User: The target is a DUF5082 domain-containing protein from Bacillales.

Target sequence: MNKQDIVDRLLALPTEIIAAELDLINLQNNLFEAQHTLQQLKDGLYIGVWEDQGKKIDGKNAEIREAQMRQYTTIEQNSVNKAAELVNRQRYGVTCLQNELIALRAVVDLLKGAA

Starting binder sequence: MRARRRSNQRRVDRLILAFALPFLDIFRDLFPDPDDLRKAFEQFRKRFQAFLRKHGFGHGDADERLDRIYDDFMRRR

Modelled complex:
Amino acid sequence: MNKQDIVDRLLALPTEIIAAELDLINLQNNLFEAQHTLQQLKDGLYIGVWEDQGKKIDGKNAEIREAQMRQYTTIEQNSVNKAAELVNRQRYGVTCLQNELIALRAVVDLLKGAA
Amino acid sequence: MRARRRSNQRRVDRLILAFALPFLDIFRDLFPDPDDLRKAFEQFRKRFQAFLRKHGFGHGDADERLDRIYDDFMRRR
């Protein structure tokens, strides 16, 4: 990698990182909406809104009640899990770009020391 | 939608400004000649101007703030 390749990449990286950050913001908002939907369903289950559809939280201990909650919220929990995976994947991508910038800094330091 | 775009504009402006000092720090080591450093910083600015246009953002006051960051950086060692 020569000096011009380093310069070209350093000029491109900030806009790539900012574009990735904007995508991450959208994905975080989607996760927040999925979590809100799940919480609304949980609250409704606890106060009995869904009992007429056979969804009652009446387990004899906390472990069984949590299992009932997981059973009745499977779709919404899967939506949260999927949204969280997308956020994590995008965050990893942002970190990879930031690490590339760190690596380019290290290359610049080596070139400075070699001169 | 317009409120969301304005909020995103402000966030993009902050991110652009946050990259200015790290960029100058690295490029000072690559370009000891102040004229070359200034040219590299102008390329940095032009890329963000193009990025803003591509994504439909306004210019805001980022250019003026970038100039102040550059001037402050060159004053300090």

Expert: All structures and outcomes here are computed predictions, and no binding has been measured.

User: Explain what changing the binder's glutamine 43 to glutamate does to predicted binding.

Expert: It impairs predicted binding, so the starting design remains the parent. Either side chain, on the binder's second helix, rests against target Leu11, but binder Phe48 loses touch with target Pro14. A negative charge may be unwelcome beside a nonpolar leucine.

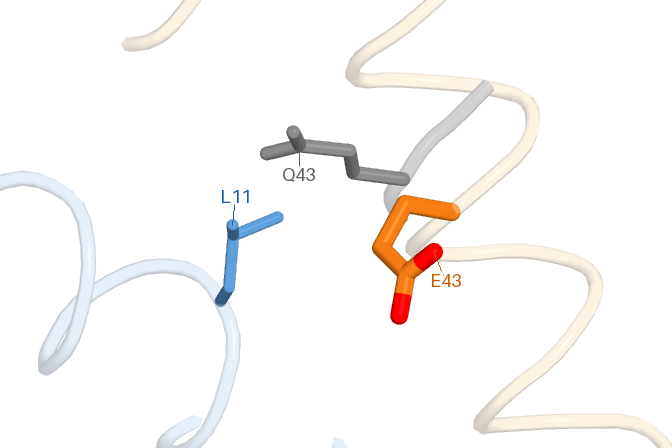
Glutamine 43 to glutamate beside target Leu11, with the old side chain gray, the new one orange and target residues blue. The close-ups each come from a single predicted structure, whose polar contacts are dashed; the discussion ignores those that don't recur across predictions.

User: With isoleucine 16 to alanine, phenylalanine 51 to tryptophan and phenylalanine 57 to histidine, is the predicted binding weaker than the parent's?

Expert: Yes, much weaker binding is predicted, and no reliable complex emerges. In the parent, Ile16 grazes target Ile18, Phe51 covers target Thr15, Ile18, Ala19 and Leu22, and the loop residue Phe57 also meets that leucine. Added bulk or polarity could spoil this nonpolar patch, but the edits cannot be judged separately.

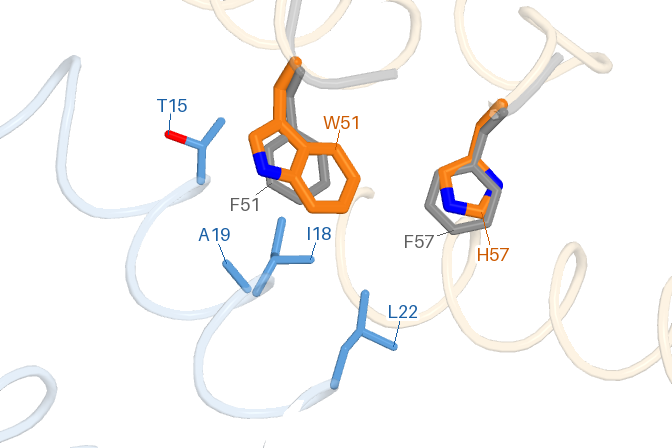
Phenylalanine 51 to tryptophan and phenylalanine 57 to histidine, with target Thr15, Ile18, Ala19 and Leu22.

User: How would you characterise the impact of glutamine 43 to phenylalanine on the bound state?

Expert: The modelled bound state is greatly destabilised, with no dependable placement of the binder. Although glutamine lies against target Leu11, a more hydrophobic residue does not help. Perhaps the rigid ring fits poorly there.

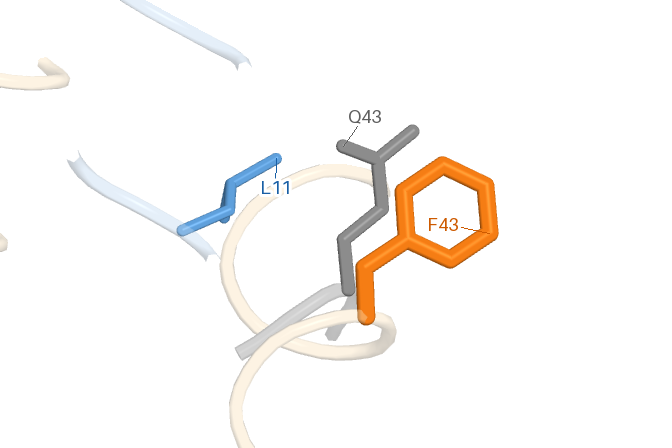
Glutamine 43 to phenylalanine near target Leu11.

User: Does the phenylalanine 23 to methionine variant lose predicted affinity for the target?

Expert: No, it gains a great deal of predicted affinity and becomes the parent. On the first helix, the phenylalanine leans on target Leu11, whereas methionine reaches target Leu10 and Pro14. Binder Ile16 settles onto target Ile18, though binder Phe27 and Phe48 give up some packing. A flexible nonpolar chain probably follows this surface better than a flat ring.

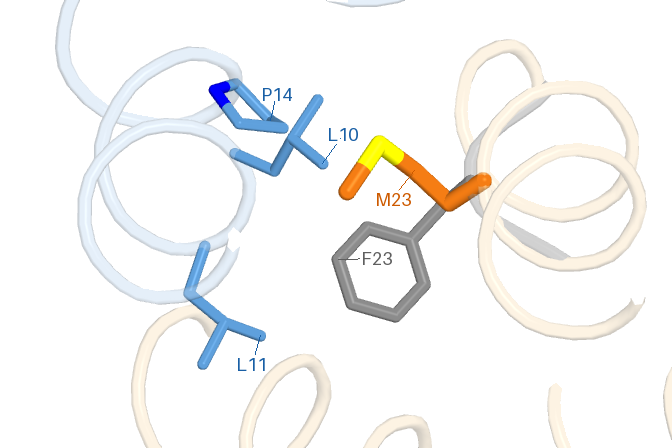
Phenylalanine 23 to methionine among target Leu10, Leu11 and Pro14.

User: Rate leucine 15 to methionine, leucine 17 to isoleucine and phenylalanine 19 to leucine as a modification to predicted binding.

Expert: Beneficial, most likely, according to the prediction, and all three first-helix edits are carried forward. Met15 keeps the leucine's contacts with target Ile18 and Glu21, while position 17 has no lasting contact either way. Leu19 retains target Pro14 but gives up the ring's contacts with Ile17, Ile18 and Leu101. Binder Phe48 regains target Ile18, and binder Arg47 leaves target Ala12. These contacts do not readily explain the gain or single out an edit.

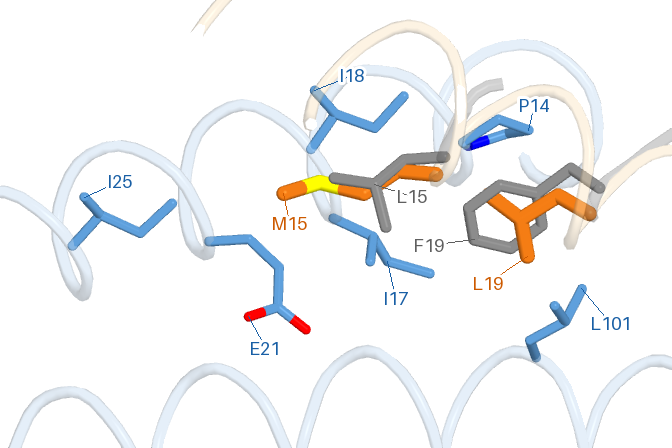
Phenylalanine 19 to leucine and leucine 15 to methionine, with target Pro14, Ile17, Ile18, Glu21 and Leu101.

User: My colleague thinks that isoleucine 16 to methionine, phenylalanine 31 to tyrosine and arginine 47 to leucine together give poorer predicted binding than the parent. Is that true?

Expert: Yes, the prediction agrees with your colleague. Met16 adds target Pro14 to its contact with Ile18, Tyr31 stays against target Lys3 and Val7, and Leu47 stays against target Leu11. Binder Phe48 loses target Ile18, but so little changes that the cause is unclear.

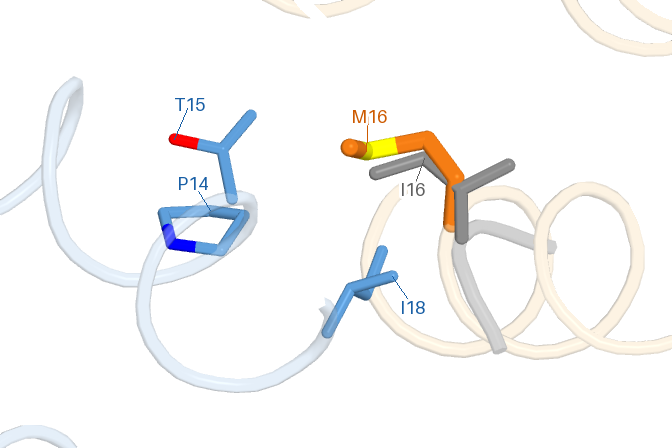
Isoleucine 16 to methionine, with target Pro14, Thr15 and Ile18.

User: Explain what valine 12 to tryptophan, methionine 15 to asparagine and aspartate 29 to glutamate do to modelled binding.

Expert: They severely impair predicted binding. Trp12 keeps target Ile18 but loses the valine's contact with Leu22, and binder Phe48 slips off target Ile18. Asn15 hydrogen-bonds to target Glu21, and Glu29 forms salt bridges with target Arg105 and Lys112, where aspartate pairs only with the lysine. The new polar interactions may be too little to offset disturbed nonpolar packing.

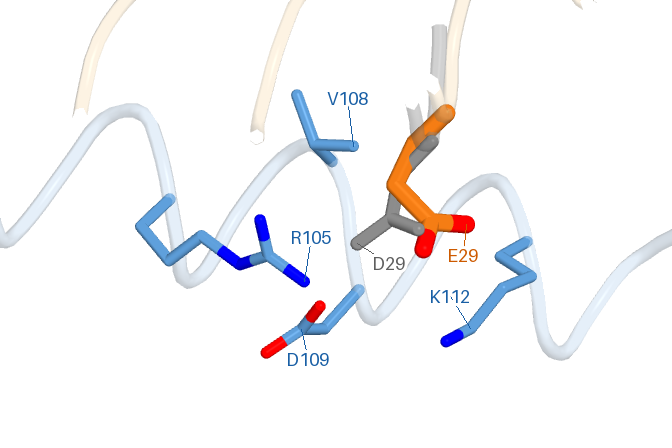
Aspartate 29 to glutamate, with target Arg105, Val108, Asp109 and Lys112.

User: Is the phenylalanine 44 to asparagine variant predicted to bind less well than the parent?

Expert: Yes, far weaker binding is predicted. The second-helix phenylalanine sits on target Pro14, whereas asparagine only brushes that proline and target Leu11. Binder Leu19 and Phe48 pick up contacts, but these apparently cannot replace an aromatic face against the proline ring.

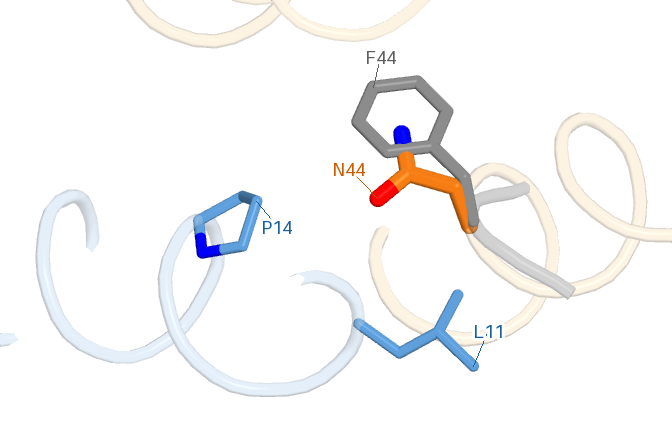
Phenylalanine 44 to asparagine beside target Leu11 and Pro14.

User: How would you characterise the impact of leucine 30 to lysine, phenylalanine 31 to proline and arginine 47 to asparagine?

Expert: The computed bound state is badly destabilised, leaving no trustworthy arrangement. In the parent, Leu30 meets target Lys3 and Val108, Phe31 covers target Lys3 and Val7, and Arg47 lies along target Leu11. Lysine could repel target Lys3, and the shorter proline and asparagine could sacrifice packing, but their shares are unknown.

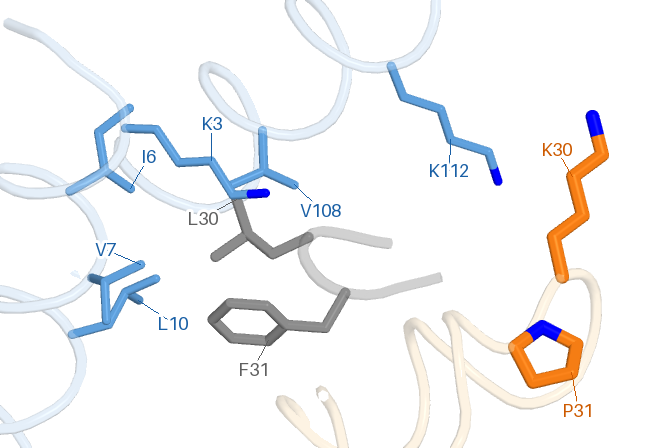
Leucine 30 to lysine and phenylalanine 31 to proline, laid onto the parent's pose near target Lys3, Val7 and Val108.

User: Does the proline 22 to isoleucine variant lose computed affinity?

Expert: No, it gains predicted affinity and is the new parent. The proline makes no steady contact, while isoleucine reaches target Leu101. Nearer the start of the chain, binder Arg4 meets target Phe32, binder Asn8 meets target Ile25, and binder Arg11 forms a salt bridge with target Glu21, although binder Val12 and Met15 leave target Ile18. Besides adding nonpolar surface, the edit restores a backbone amide hydrogen, which may steady the first helix.

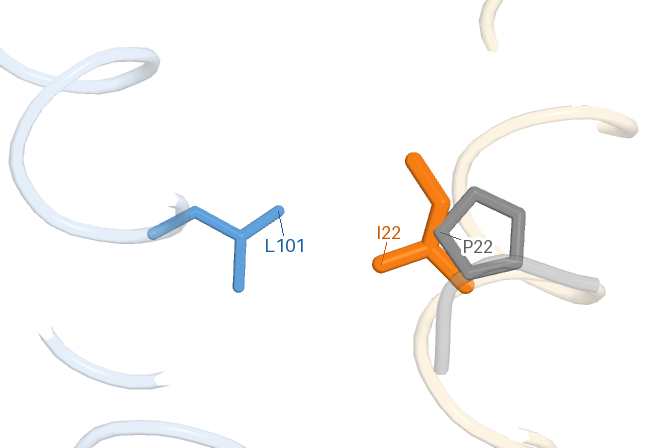
Proline 22 to isoleucine beside target Leu101.

User: Rate the combination of isoleucine 16 to leucine, leucine 30 to isoleucine and phenylalanine 44 to tyrosine.

Expert: Very harmful to predicted binding, most likely. Leu16 only skims target Ile18, Ile30 keeps its contacts and adds target Val7, and Tyr44 stays on target Pro14. Some packing appears elsewhere, but binder Arg11 loses its salt bridge, binder Leu19 leaves target Ile17, and binder Ile22 leaves target Leu101. Together, these conservative edits seem to shift how the first helix sits.

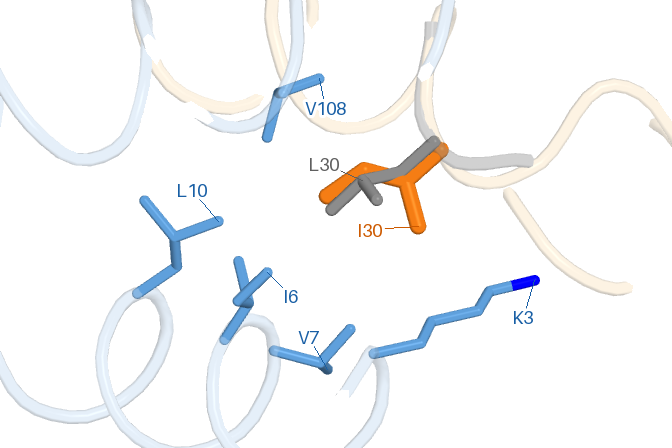
Leucine 30 to isoleucine, with target Lys3, Val7 and Val108.

User: Is my colleague right that arginine 4 to glutamine, methionine 23 to isoleucine and phenylalanine 27 to valine weaken predicted binding?

Expert: Yes, weaker binding is predicted. Gln4 loses the arginine's hydrogen bond to target Asn29 and its contact with Phe32. Ile23 still reaches target Leu10 and Pro14, but Val27 falls short of target Leu10 and Leu11, which the phenylalanine covers. The shortened side chains at 4 and 27 are plausible causes, though neither is tested alone.

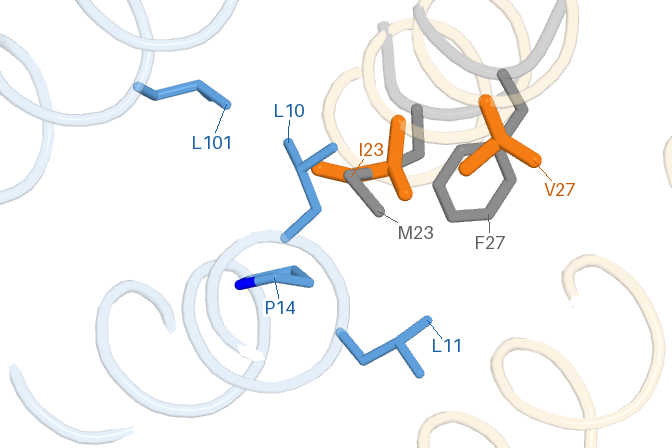
Methionine 23 to isoleucine and phenylalanine 27 to valine, with target Leu10, Leu11 and Pro14.

User: Explain what isoleucine 26 to threonine does to computed binding.

Expert: It leaves predicted binding about unchanged, and the parent keeps isoleucine. Threonine, similarly branched, preserves the contacts with target Leu10 and Val108 and hydrogen-bonds to target Arg105 instead of packing against it. That arginine gains contact with binder Ile22 but loses its salt bridge to binder Asp29, so the changes may cancel.

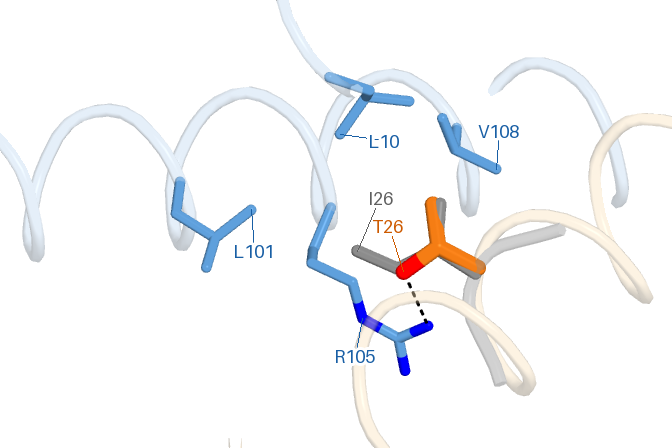
Isoleucine 26 to threonine, with target Leu10, Arg105 and Val108.

User: Is the aspartate 13 to threonine variant predicted to bind less well than the parent?

Expert: No, comparable binding is expected, and the edit is not kept. Neither side chain at this first-helix position steadily touches the target, which probably explains why removing the charge matters little.

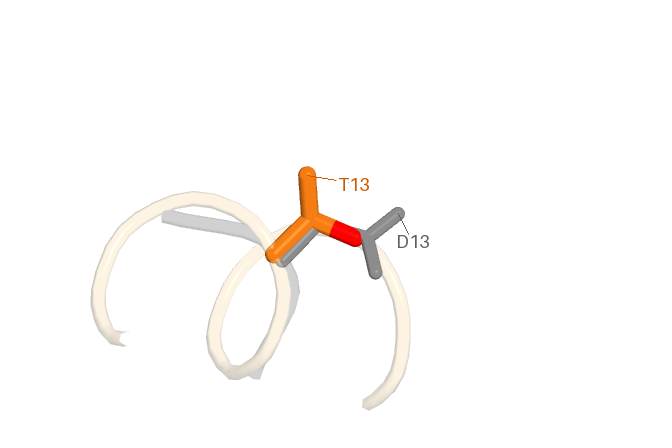
Aspartate 13 to threonine, with no target residue close enough to draw.

User: How would you characterise the impact of leucine 30 to aspartate?

Expert: The predicted bound state is strongly destabilised, and the binder finds no convincing position. At the end of the first helix, leucine nestles against target Lys3 and Val108 while its backbone hydrogen-bonds to that lysine. Aspartate might seem a natural partner for lysine, but this site apparently needs nonpolar bulk more than a complementary charge.

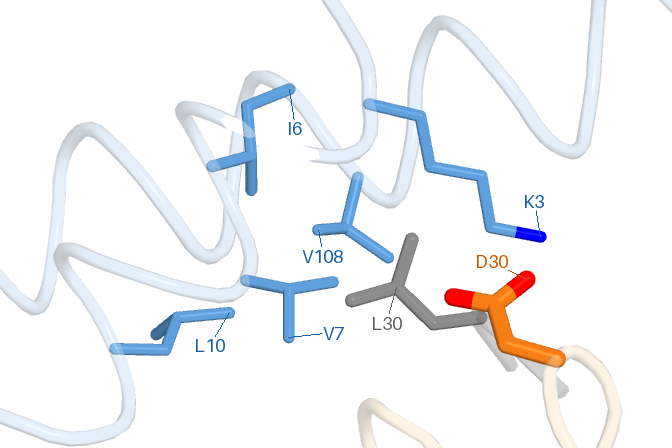
Leucine 30 to aspartate, laid onto the parent's pose near target Lys3, Val7 and Val108.

User: Does the phenylalanine 31 to threonine variant lose modelled affinity?

Expert: Yes, much of the predicted affinity is lost. The loop phenylalanine covers target Lys3 and Val7, whereas threonine scarcely reaches the lysine. Distant contacts also rearrange, with binder Arg4 leaving target Phe32 and binder Arg11 losing its salt bridge. The ring may help hold the whole first helix in place.

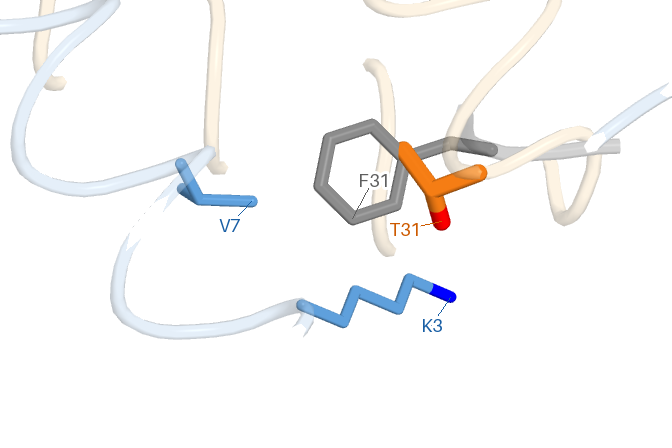
Phenylalanine 31 to threonine beside target Lys3 and Val7.

User: Rate the candidate with arginine 11 to histidine, isoleucine 26 to aspartate and leucine 30 to tryptophan.

Expert: Very harmful, most likely, as the prediction yields no credible complex. Histidine is a poor substitute in the salt bridge to target Glu21, aspartate puts a charge beside target Leu10 and Val108, and tryptophan may crowd the space by target Lys3. Any of these could contribute.

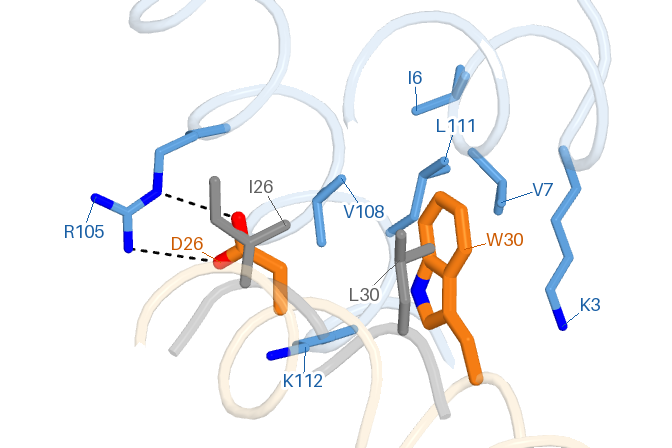
Leucine 30 to tryptophan and isoleucine 26 to aspartate, with target Lys3, Val7, Arg105 and Val108.

User: Which candidate is best overall, and what does this target want from a binder?

Expert: The best is the current parent, which has a confidently modelled interface and far better predicted binding than the start. It carries leucine 15 to methionine, leucine 17 to isoleucine, phenylalanine 19 to leucine, proline 22 to isoleucine and phenylalanine 23 to methionine.

Its sequence: MRARRRSNQRRVDRMIIALALIMLDIFRDLFPDPDDLRKAFEQFRKRFQAFLRKHGFGHGDADERLDRIYDDFMRRR

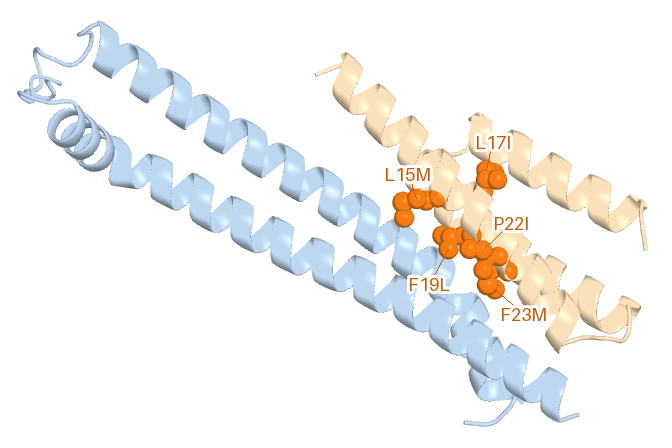
The whole final complex, with the target pale blue, the binder pale orange and side chains that differ from the start as orange spheres.

The predictions favor well-fitted nonpolar side chains along the target's helices. Single edits support the binder's flexible Met23 against target Leu10 and Pro14, Ile22 against target Leu101, Leu30 against target Lys3 and Val108, and the rings of Phe31 on target Lys3 and Val7 and Phe44 on target Pro14.

With less direct evidence, they favor keeping binder Leu19, Phe27, Phe48, Phe51 and Phe57 over the target's stretch from Leu10 to Leu22. Charged binder residues complete the interface: Arg4 by target Asn29 and Phe32, Arg11 with target Glu21, and Asp29 with target Arg105 and Lys112. Binder positions 13 and 26 tolerate threonine.

In the binder, the predictions argue against small polar residues at 31 and 44, aspartate at 30, proline at 22, and replacing Gln43 with glutamate or phenylalanine.